The binder covers a patch on an NlpC/P60 family protein from Desulfovibrionaceae, where an exposed loop runs between two helical stretches. One stretch carries a tryptophan and arginines, and the other has small nonpolar side chains.

Target sequence: MPPAWVNGYVGVPYLEEGRTASGCDCYGLVRLVQWQERGIAMPELSHLAYRKRATPEERIALGESIKAYDAAAVGWTLLQPGEPMREFDVIWLRHGGPIHFGVAIDRRTMLHVEEGADAVLERLDTVQWKNRILGVYRHA

Starting design, a helical minibinder of 85 residues: NIIEKLLKQMEKLLKEFEEAGLTNTPAYKFFKEMFETFVKLFEEFKKTGKLSPKAEKTFVKGMKEFLKTAKKKLKALEKAQKEKQ

Here is the predicted structure of the unmutated complex.
């Protein structure tokens, strides 16, 4: 059974650069969940969060920005390869060109939103998703 | 007020990055954005007063961790500048 808090977010519509319950992009949904459910502050990242075109250089720069954020971030730790996900972990994915984000609801399922859809739950242990995970971050 | 005290310390630390000539680093950009985020969230908190005690404690803890992490990063970057000279 999904955690009860998830019911407040399934169906949130996609909105480019959106950061509220009225509409979120992929990062905005994660940020909203962490703030509303846990009181954890995450930056807006609106100037870096998504690009329709991503050159190899732009993807590397975004990755370095995320690592710098992690090094500067307030309590987030990158999980070691093979560590299982758990509720509220932030998942960083290669999906659809731009860097994509989701929030874990358990060891194999994420809540996320992408352009063209409302927020949904997705199983990450499938062929479609399991090779797309770039990193998983956990708050202390 | 502890939150205002912590915000003042964060602002001072960002000025130290600026005085060290480190504003073009990815670290400075993220610390500045995080500072602005803490300011915005504090203003929302003042207007609404609606965080649970646990969430408020988490917010304060996040501010303290910001200061610890940013101080470490500043020190590391300043050391790297000296080693290049």
């Amino acid at each position: 059974m999904p955690p009860a808090w998830v019911n407040g977010y399934v169906g949130v519509p996609y909105l480019e650069e959106g950061r509220t319950a009225s509409g979120c992009d992929c990062y905005g949904l994660v940020r909203l969940v962490q703030w509303q459910e846990r009181g954890i502050a995450m930056p807006e990242l609106s100037h870096l969060a998504y690009r329709k075109r991503a050159t190899p250089e732009e993807r590397i720069a975004l990755g370095e920005s995320i690592k710098a954020y992690d090094a500067a971030a307030v309590g987030w730790t990158l999980l070691q390869p093979g560590e299982p996900m758990r509720e509220f972990d932030v998942i960083w994915l290669r999906h659809g060109g731009p860097i994509h984000f989701g929030v874990a609801i358990d060891r194999r399922t994420m809540l996320h939103v992408e352009e063209g859809a409302d927020a949904v739950l997705e199983r990450l242990d499938t062929v479609q998703w399991k090779n797309r995970i770039l990193g998983v971050y956990r708050h202390a | 007020n502890i939150i205002e005290k912590l915000l003042k310390q964060m602002e001072k630390l960002l000025k130290e990055f600026e005085e060290a000539g480190l504003t073009n680093t990815p670290a400075y950009k993220f610390f500045k954005e995080m500072f602005e985020t803490f300011v915005k969230l504090f203003e929302e908190f003042k207007k609404t007063g609606k965080l649970s005690p646990k969430a408020e404690k988490t917010f304060v803890k996040g501010m303290k961790e910001f200061l610890k992490t940013a101080k470490k990063k500043l020190k590391a970057l300043e050391k790297a500048q000296k080693e290049k000279q």

Every structure and every statement about binding here comes from computation, not from experiment. Each mutant carries one mutation and is compared with the reference, meaning the best design up to that point.

## Mutant 1: Leu41 to histidine

With histidine in place of Leu41, in the binder's second helix, predicted binding is much stronger. The starting design has no reliable placement on the target, so there are no leucine contacts to compare. The mutant does settle into position, with His41 against target Trp35 and Ala41. A flat ring with polar nitrogens plausibly suits a tryptophan that has charged neighbours. The mutation is kept, and this mutant becomes the reference.

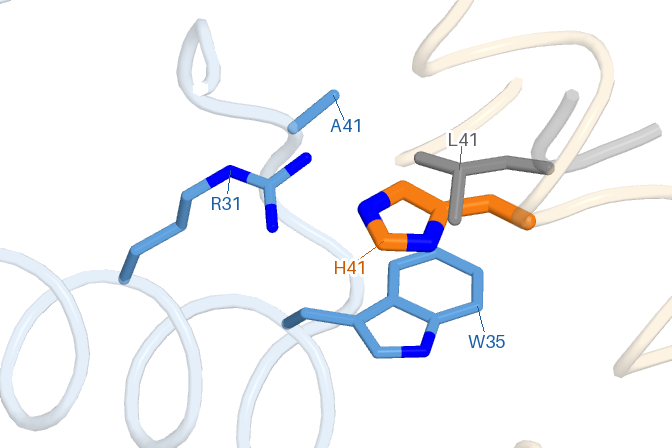
Histidine (orange) in place of Leu41 (gray), with target Arg31, Trp35 and Ala41 in blue. In every panel, a dashed line is a polar contact in that particular model; the text counts only contacts that most of the models share.

## Mutant 2: Glu33 to aspartate

Aspartate in place of Glu33, also in the second helix, makes the modelled interaction stronger. The glutamate forms a hydrogen bond to the backbone of target Leu45. Aspartate keeps that bond, adds others to the backbone of target Glu44 and to Tyr69, and rests against Pro43 and Glu44. Elsewhere, binder Pro26 meets target Ala68.

The charge is the same, so the likely advantage is geometric: a side chain one carbon shorter may hold its carboxylate at a better distance from the target loop. Asp33 is carried forward.

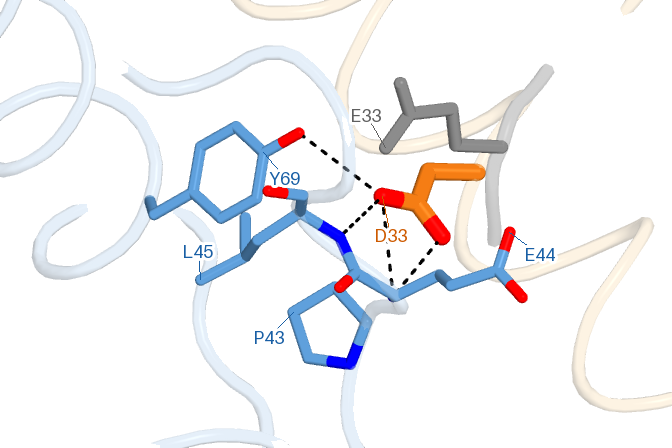
Aspartate in place of Glu33, with target Pro43, Glu44, Leu45 and Tyr69.

## Mutant 3: Gly62 to tyrosine

Predicted binding is much weaker with tyrosine in place of Gly62, in the third helix. The glycine has no consistent contact with the target, and with tyrosine the binder can no longer be placed reliably. There may simply be no room here for a large ring. Gly62 stays.

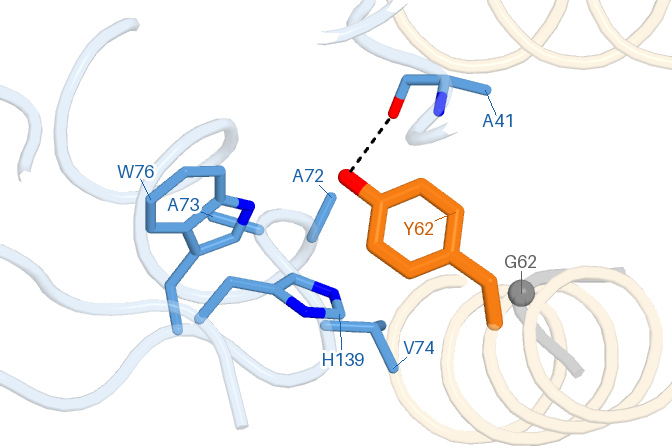
Tyrosine in place of Gly62, with target residues including Ala41, Ala73, Val74 and Trp76.

## Mutant 4: Phe38 to leucine

With leucine in place of Phe38, in the second helix, the modelled interaction gets weaker. Phenylalanine sits against target Ala41, which leucine only grazes. Binder Pro26 also loses target Ala68, and binder Phe30 loses Ala73. Both side chains are hydrophobic, which suggests that the size and shape of the ring help seat the helix over a residue as small as alanine. The reference keeps Phe38.

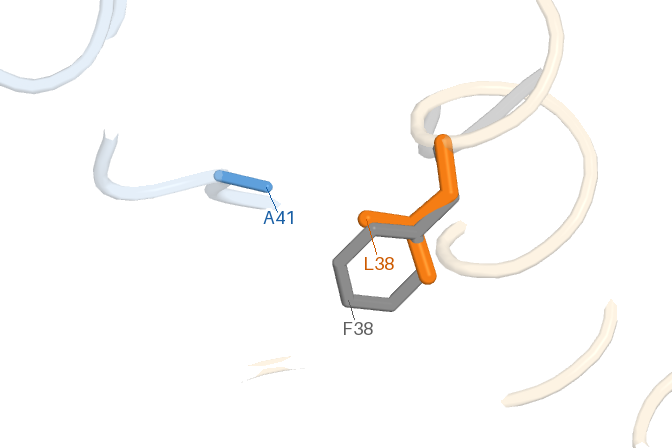
Leucine in place of Phe38, with target Ala41.

## Mutant 5: Thr37 to serine

Serine in place of Thr37, in the second helix, gives stronger predicted binding. Threonine hydrogen-bonds to target Arg31, whereas serine bonds to the backbone of target Met42 and lies against Glu44. Binder His41 now reaches target Arg31, and binder Phe45 meets Trp35. In exchange, binder Pro26 leaves target Ala68, and the binder's own Glu44 loses a hydrogen bond to target Trp35.

Dropping the methyl group while keeping the hydroxyl probably lets the helix fit more closely along the loop. Ser37 joins His41 and Asp33 in the reference.

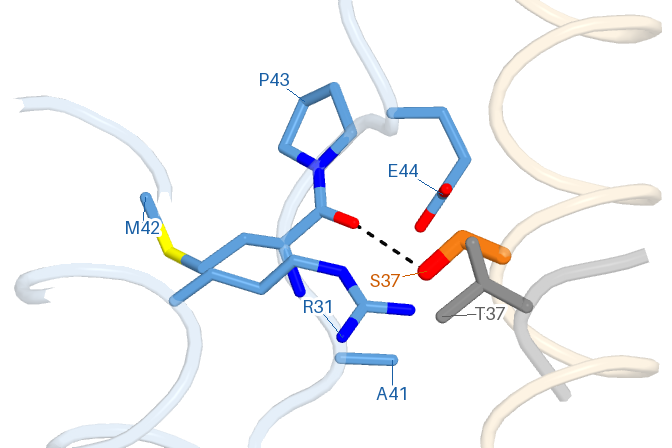
Serine in place of Thr37, with target Arg31, Ala41, Met42, Pro43 and Glu44.

## Mutant 6: Thr58 to asparagine

Asparagine in place of Thr58, in the third helix, leaves predicted binding about the same. Threonine only brushes target Arg38, Gly39 and Ile40, while asparagine hydrogen-bonds to the Arg38 backbone. Target Ala73 also gains a contact from binder Phe31 and a backbone hydrogen bond from binder Thr69. The additions bring no clear benefit, perhaps because exposed hydrogen bonds mostly replace those made with water. The mutation is not kept.

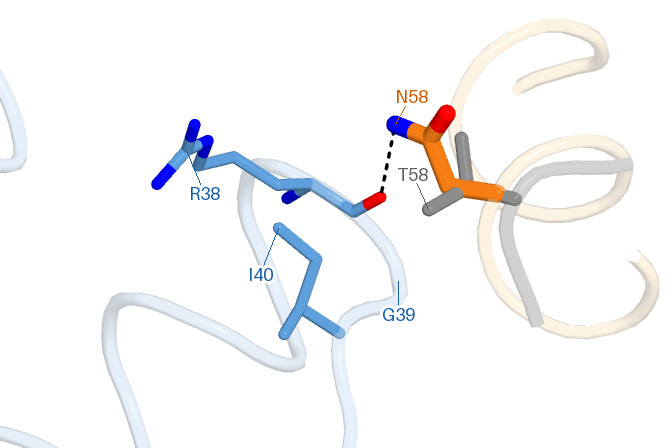
Asparagine in place of Thr58, with target Arg38, Gly39 and Ile40.

## Mutant 7: His41 to phenylalanine

The modelled interaction gets weaker with phenylalanine in place of His41. Both rings touch target Arg31, Trp35 and Ala41. The visible change is at binder Ser37, which stops resting against target Glu44 and gains hydrogen bonds to Arg31 and the Glu44 backbone. These contacts do not readily explain the loss, though histidine's smaller, more polar ring may be a better neighbour for the arginine. His41 stays.

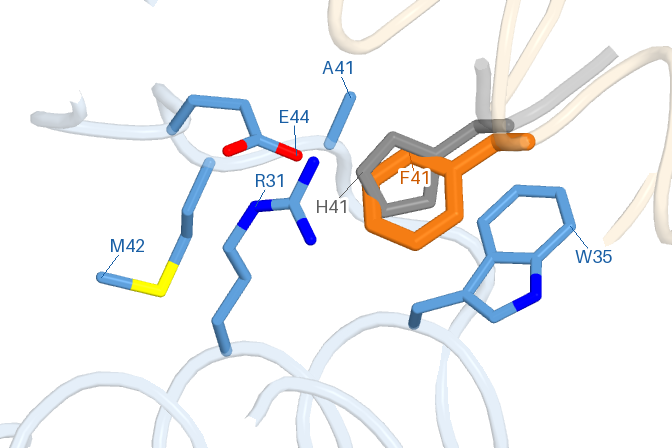
Phenylalanine in place of His41, with target Arg31, Trp35, Ala41, Met42 and Glu44.

## Mutant 8: Leu51 to valine

Valine in place of Leu51, in the loop between the binder's second and third helices, weakens predicted binding. Leucine lies against target Trp35, but valine makes no lasting contact with the target and is presumably too short to reach. New contacts from binder Thr58 to target Gly39 and from binder Phe59 to target Ala41 do not make up the difference. Leu51 is retained.

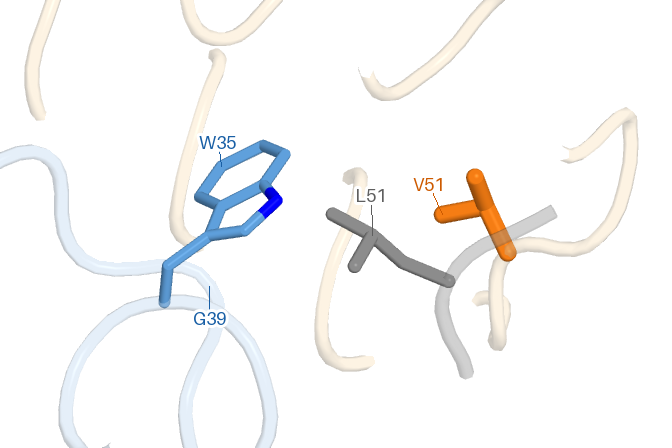
Valine in place of Leu51, with target Trp35 and Gly39.

## Mutant 9: Phe31 to tyrosine

With tyrosine in place of Phe31, in the second helix, the modelled interaction is essentially unchanged. Phenylalanine has no regular partner on the target, and tyrosine only skims Asp70. The added hydroxyl seems to lie too far toward the rim to matter, and the reference keeps Phe31.

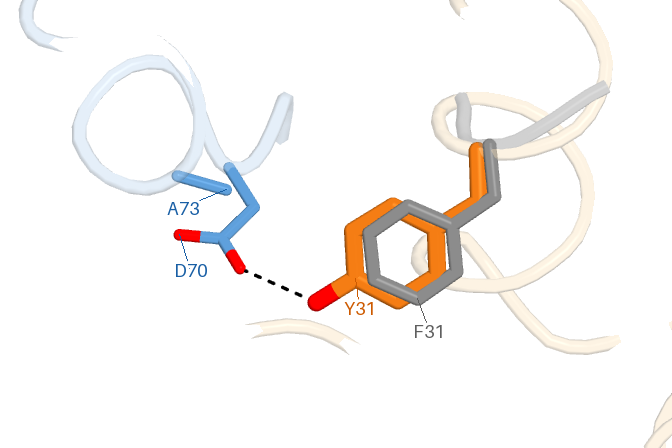
Tyrosine in place of Phe31, with target Asp70 and Ala73.

## Mutant 10: Phe35 to tyrosine

Predicted binding stays about level with tyrosine in place of Phe35, another second-helix position. Neither side chain engages the target consistently, so the hydroxyl apparently has nothing to add across the interface. The reference is unchanged.

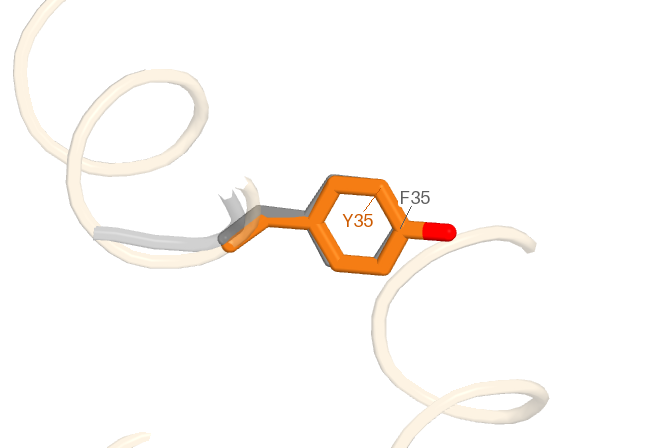
Tyrosine in place of Phe35, with no target residue near enough to be drawn.

## Mutant 11: Phe59 to lysine

Lysine in place of Phe59, in the third helix, makes predicted binding much weaker. Phenylalanine rests on target Trp35, alongside binder His41, Phe45 and Leu51. The lysine mutant has no dependable position on the target. A charge in this largely nonpolar cluster is probably costly to bury, and losing the ring may also loosen the binder's own helices. Phe59 stays.

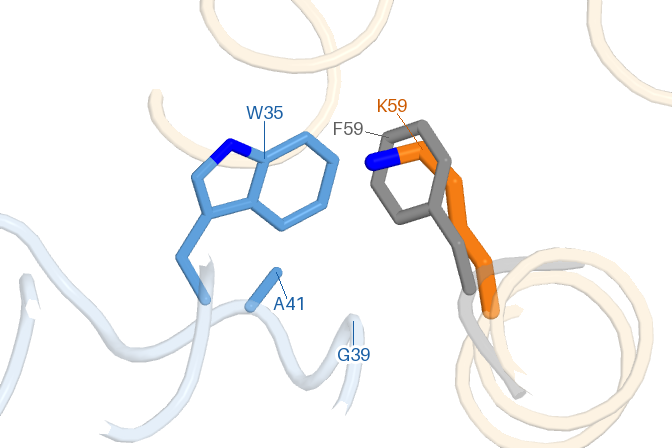
Lysine in place of Phe59, with target Trp35, Gly39 and Ala41.

## Mutant 12: Phe66 to asparagine

With asparagine in place of Phe66, in the third helix, the modelled interaction gets weaker. Phenylalanine makes only glancing contact with target Ala73 and Val74, while asparagine sits against Val74. Binder Pro26 gains target Ala68, binder Thr69 gains Val74, and binder Lys73 hydrogen-bonds to the backbone of target Ala71.

At the other end of the patch, however, binder His41 loses target Arg31 and binder Phe45 loses Trp35. One reading is that the binder tilts toward Val74 and gives up more valuable contacts around the tryptophan. The mutation is dropped.

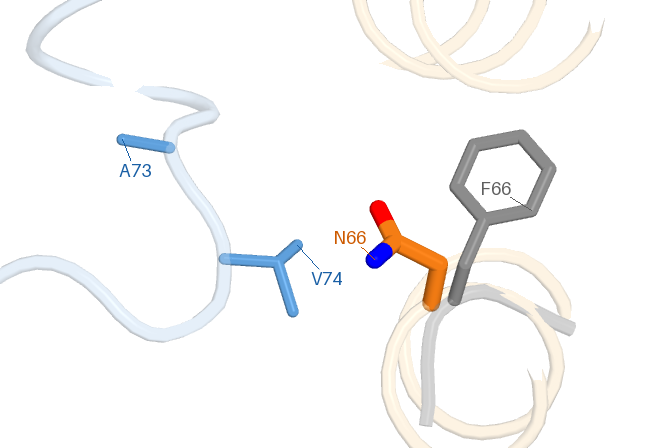
Asparagine in place of Phe66, with target Ala73 and Val74.

## Mutant 13: His41 to methionine

Predicted binding is much weaker with methionine in place of His41. Methionine reaches the same target residues, Arg31, Trp35 and Ala41. Binder Ser37 trades its contact with target Glu44 for a hydrogen bond to Arg31, and binder Phe31 picks up target Ala73. Those shifts hardly account for so large a drop. A flexible chain may be a poor substitute for a rigid ring next to tryptophan, which would fit the smaller loss with phenylalanine. The reference keeps His41.

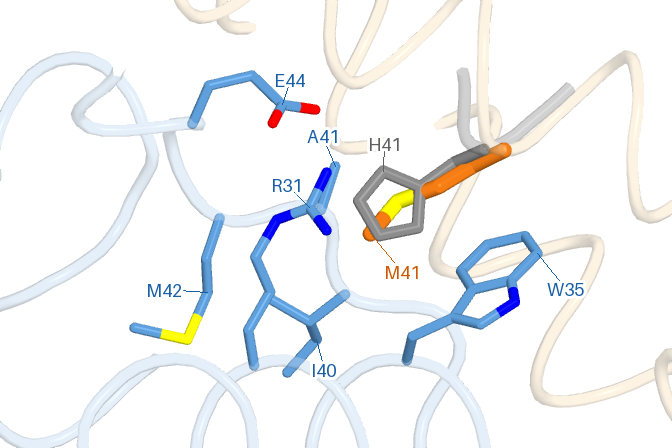
Methionine in place of His41, with target residues including Arg31, Trp35, Ala41 and Glu44.

## Mutant 14: His41 to serine

Serine in place of His41 makes the modelled interaction much weaker. It still touches target Trp35 but loses Arg31 and Ala41, so polarity alone appears insufficient. Taken with leucine, phenylalanine and methionine, this suggests that the site favors a side chain that is both flat and polar. Histidine remains.

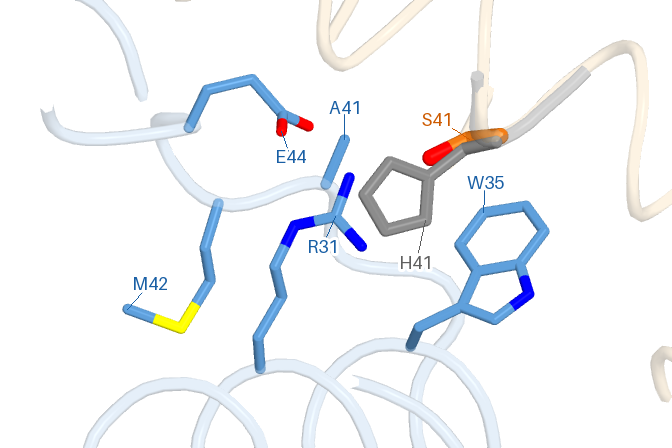
Serine in place of His41, with target Arg31, Trp35, Ala41, Met42 and Glu44.

## Mutant 15: Phe66 to methionine

With methionine in place of Phe66, predicted binding is about the same. Methionine lies against target Val74, which phenylalanine only brushes, and binder Phe59 gains target Ala41. Unlike asparagine, it preserves the contacts with target Arg31 and Trp35. Position 66 therefore seems to need hydrophobic bulk, though not necessarily a ring. With no clear gain, Phe66 stays.

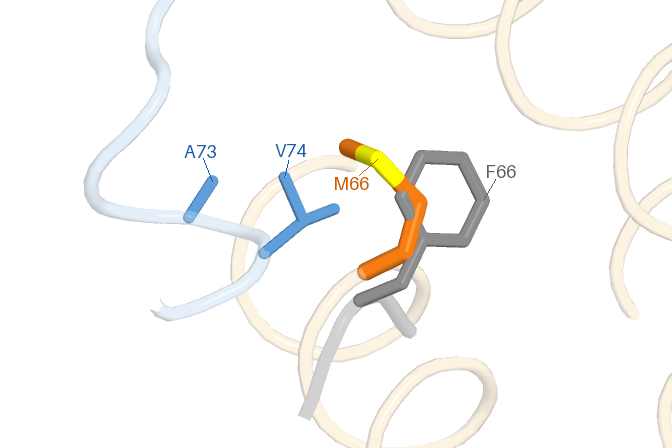
Methionine in place of Phe66, with target Ala73 and Val74.

## Mutant 16: Ala55 to glycine

Glycine in place of Ala55, early in the third helix, leaves the modelled interaction much as it is. Alanine rests against target Arg38, while glycine only grazes Arg38 and Gly39. New contacts from binder Glu36 to target Glu44 and from binder Leu51 to target Gly39 may offset the missing methyl group. The mutation is not carried forward.

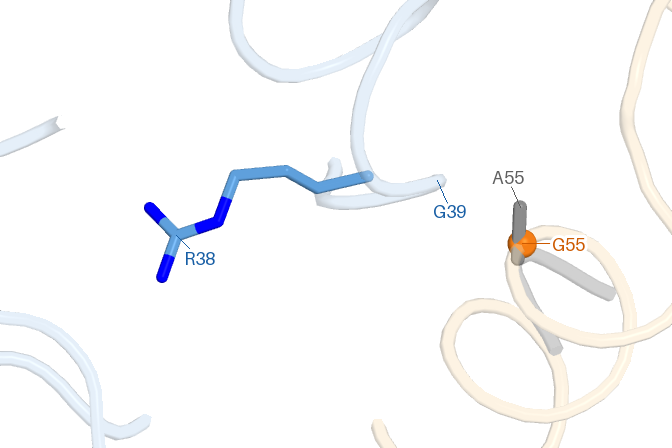
Glycine in place of Ala55, with target Arg38 and Gly39.

## The resulting design and the target's preferences

The best design overall is mutant 5, which has aspartate in place of Glu33, serine in place of Thr37 and histidine in place of Leu41. Its predicted binding is much stronger than that of the starting design, and its interface is modelled with confidence.

Final sequence: NIIEKLLKQMEKLLKEFEEAGLTNTPAYKFFKDMFESFVKHFEEFKKTGKLSPKAEKTFVKGMKEFLKTAKKKLKALEKAQKEKQ

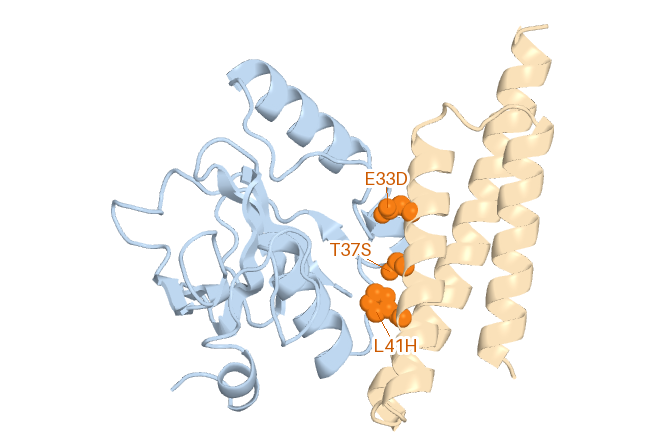
The whole final complex, with the target in pale blue, the binder in pale orange and the side chains that differ from the start as orange spheres.

Along the target loop from Met42 to Leu45, the predictions favor short polar side chains that hydrogen-bond to the backbone: aspartate over glutamate at binder position 33, and serine over threonine at 37. Next to them, position 38 does better with phenylalanine than with leucine against target Ala41. The model also has binder Lys40 in a salt bridge with target Glu44, binder Met34 across target Ala41 to Pro43 and Val74, binder Phe30 on target Tyr69, Asp70 and Val74, and binder Thr69 on target Ala73. None of those is mutated here, so their individual importance is untested.

Around target Trp35, the predictions favor histidine at binder position 41, together with a hydrophobic cluster in which Leu51 and Phe59 sit alongside the untested Phe45. Position 66 accepts either phenylalanine or methionine, and the modest changes tried at 31, 35, 55 and 58 make little difference. The predictions argue against replacing His41, shortening Leu51, or putting a charge at 59, a bulky ring at 62 or a small polar residue at 66, even when the mutation adds contacts elsewhere.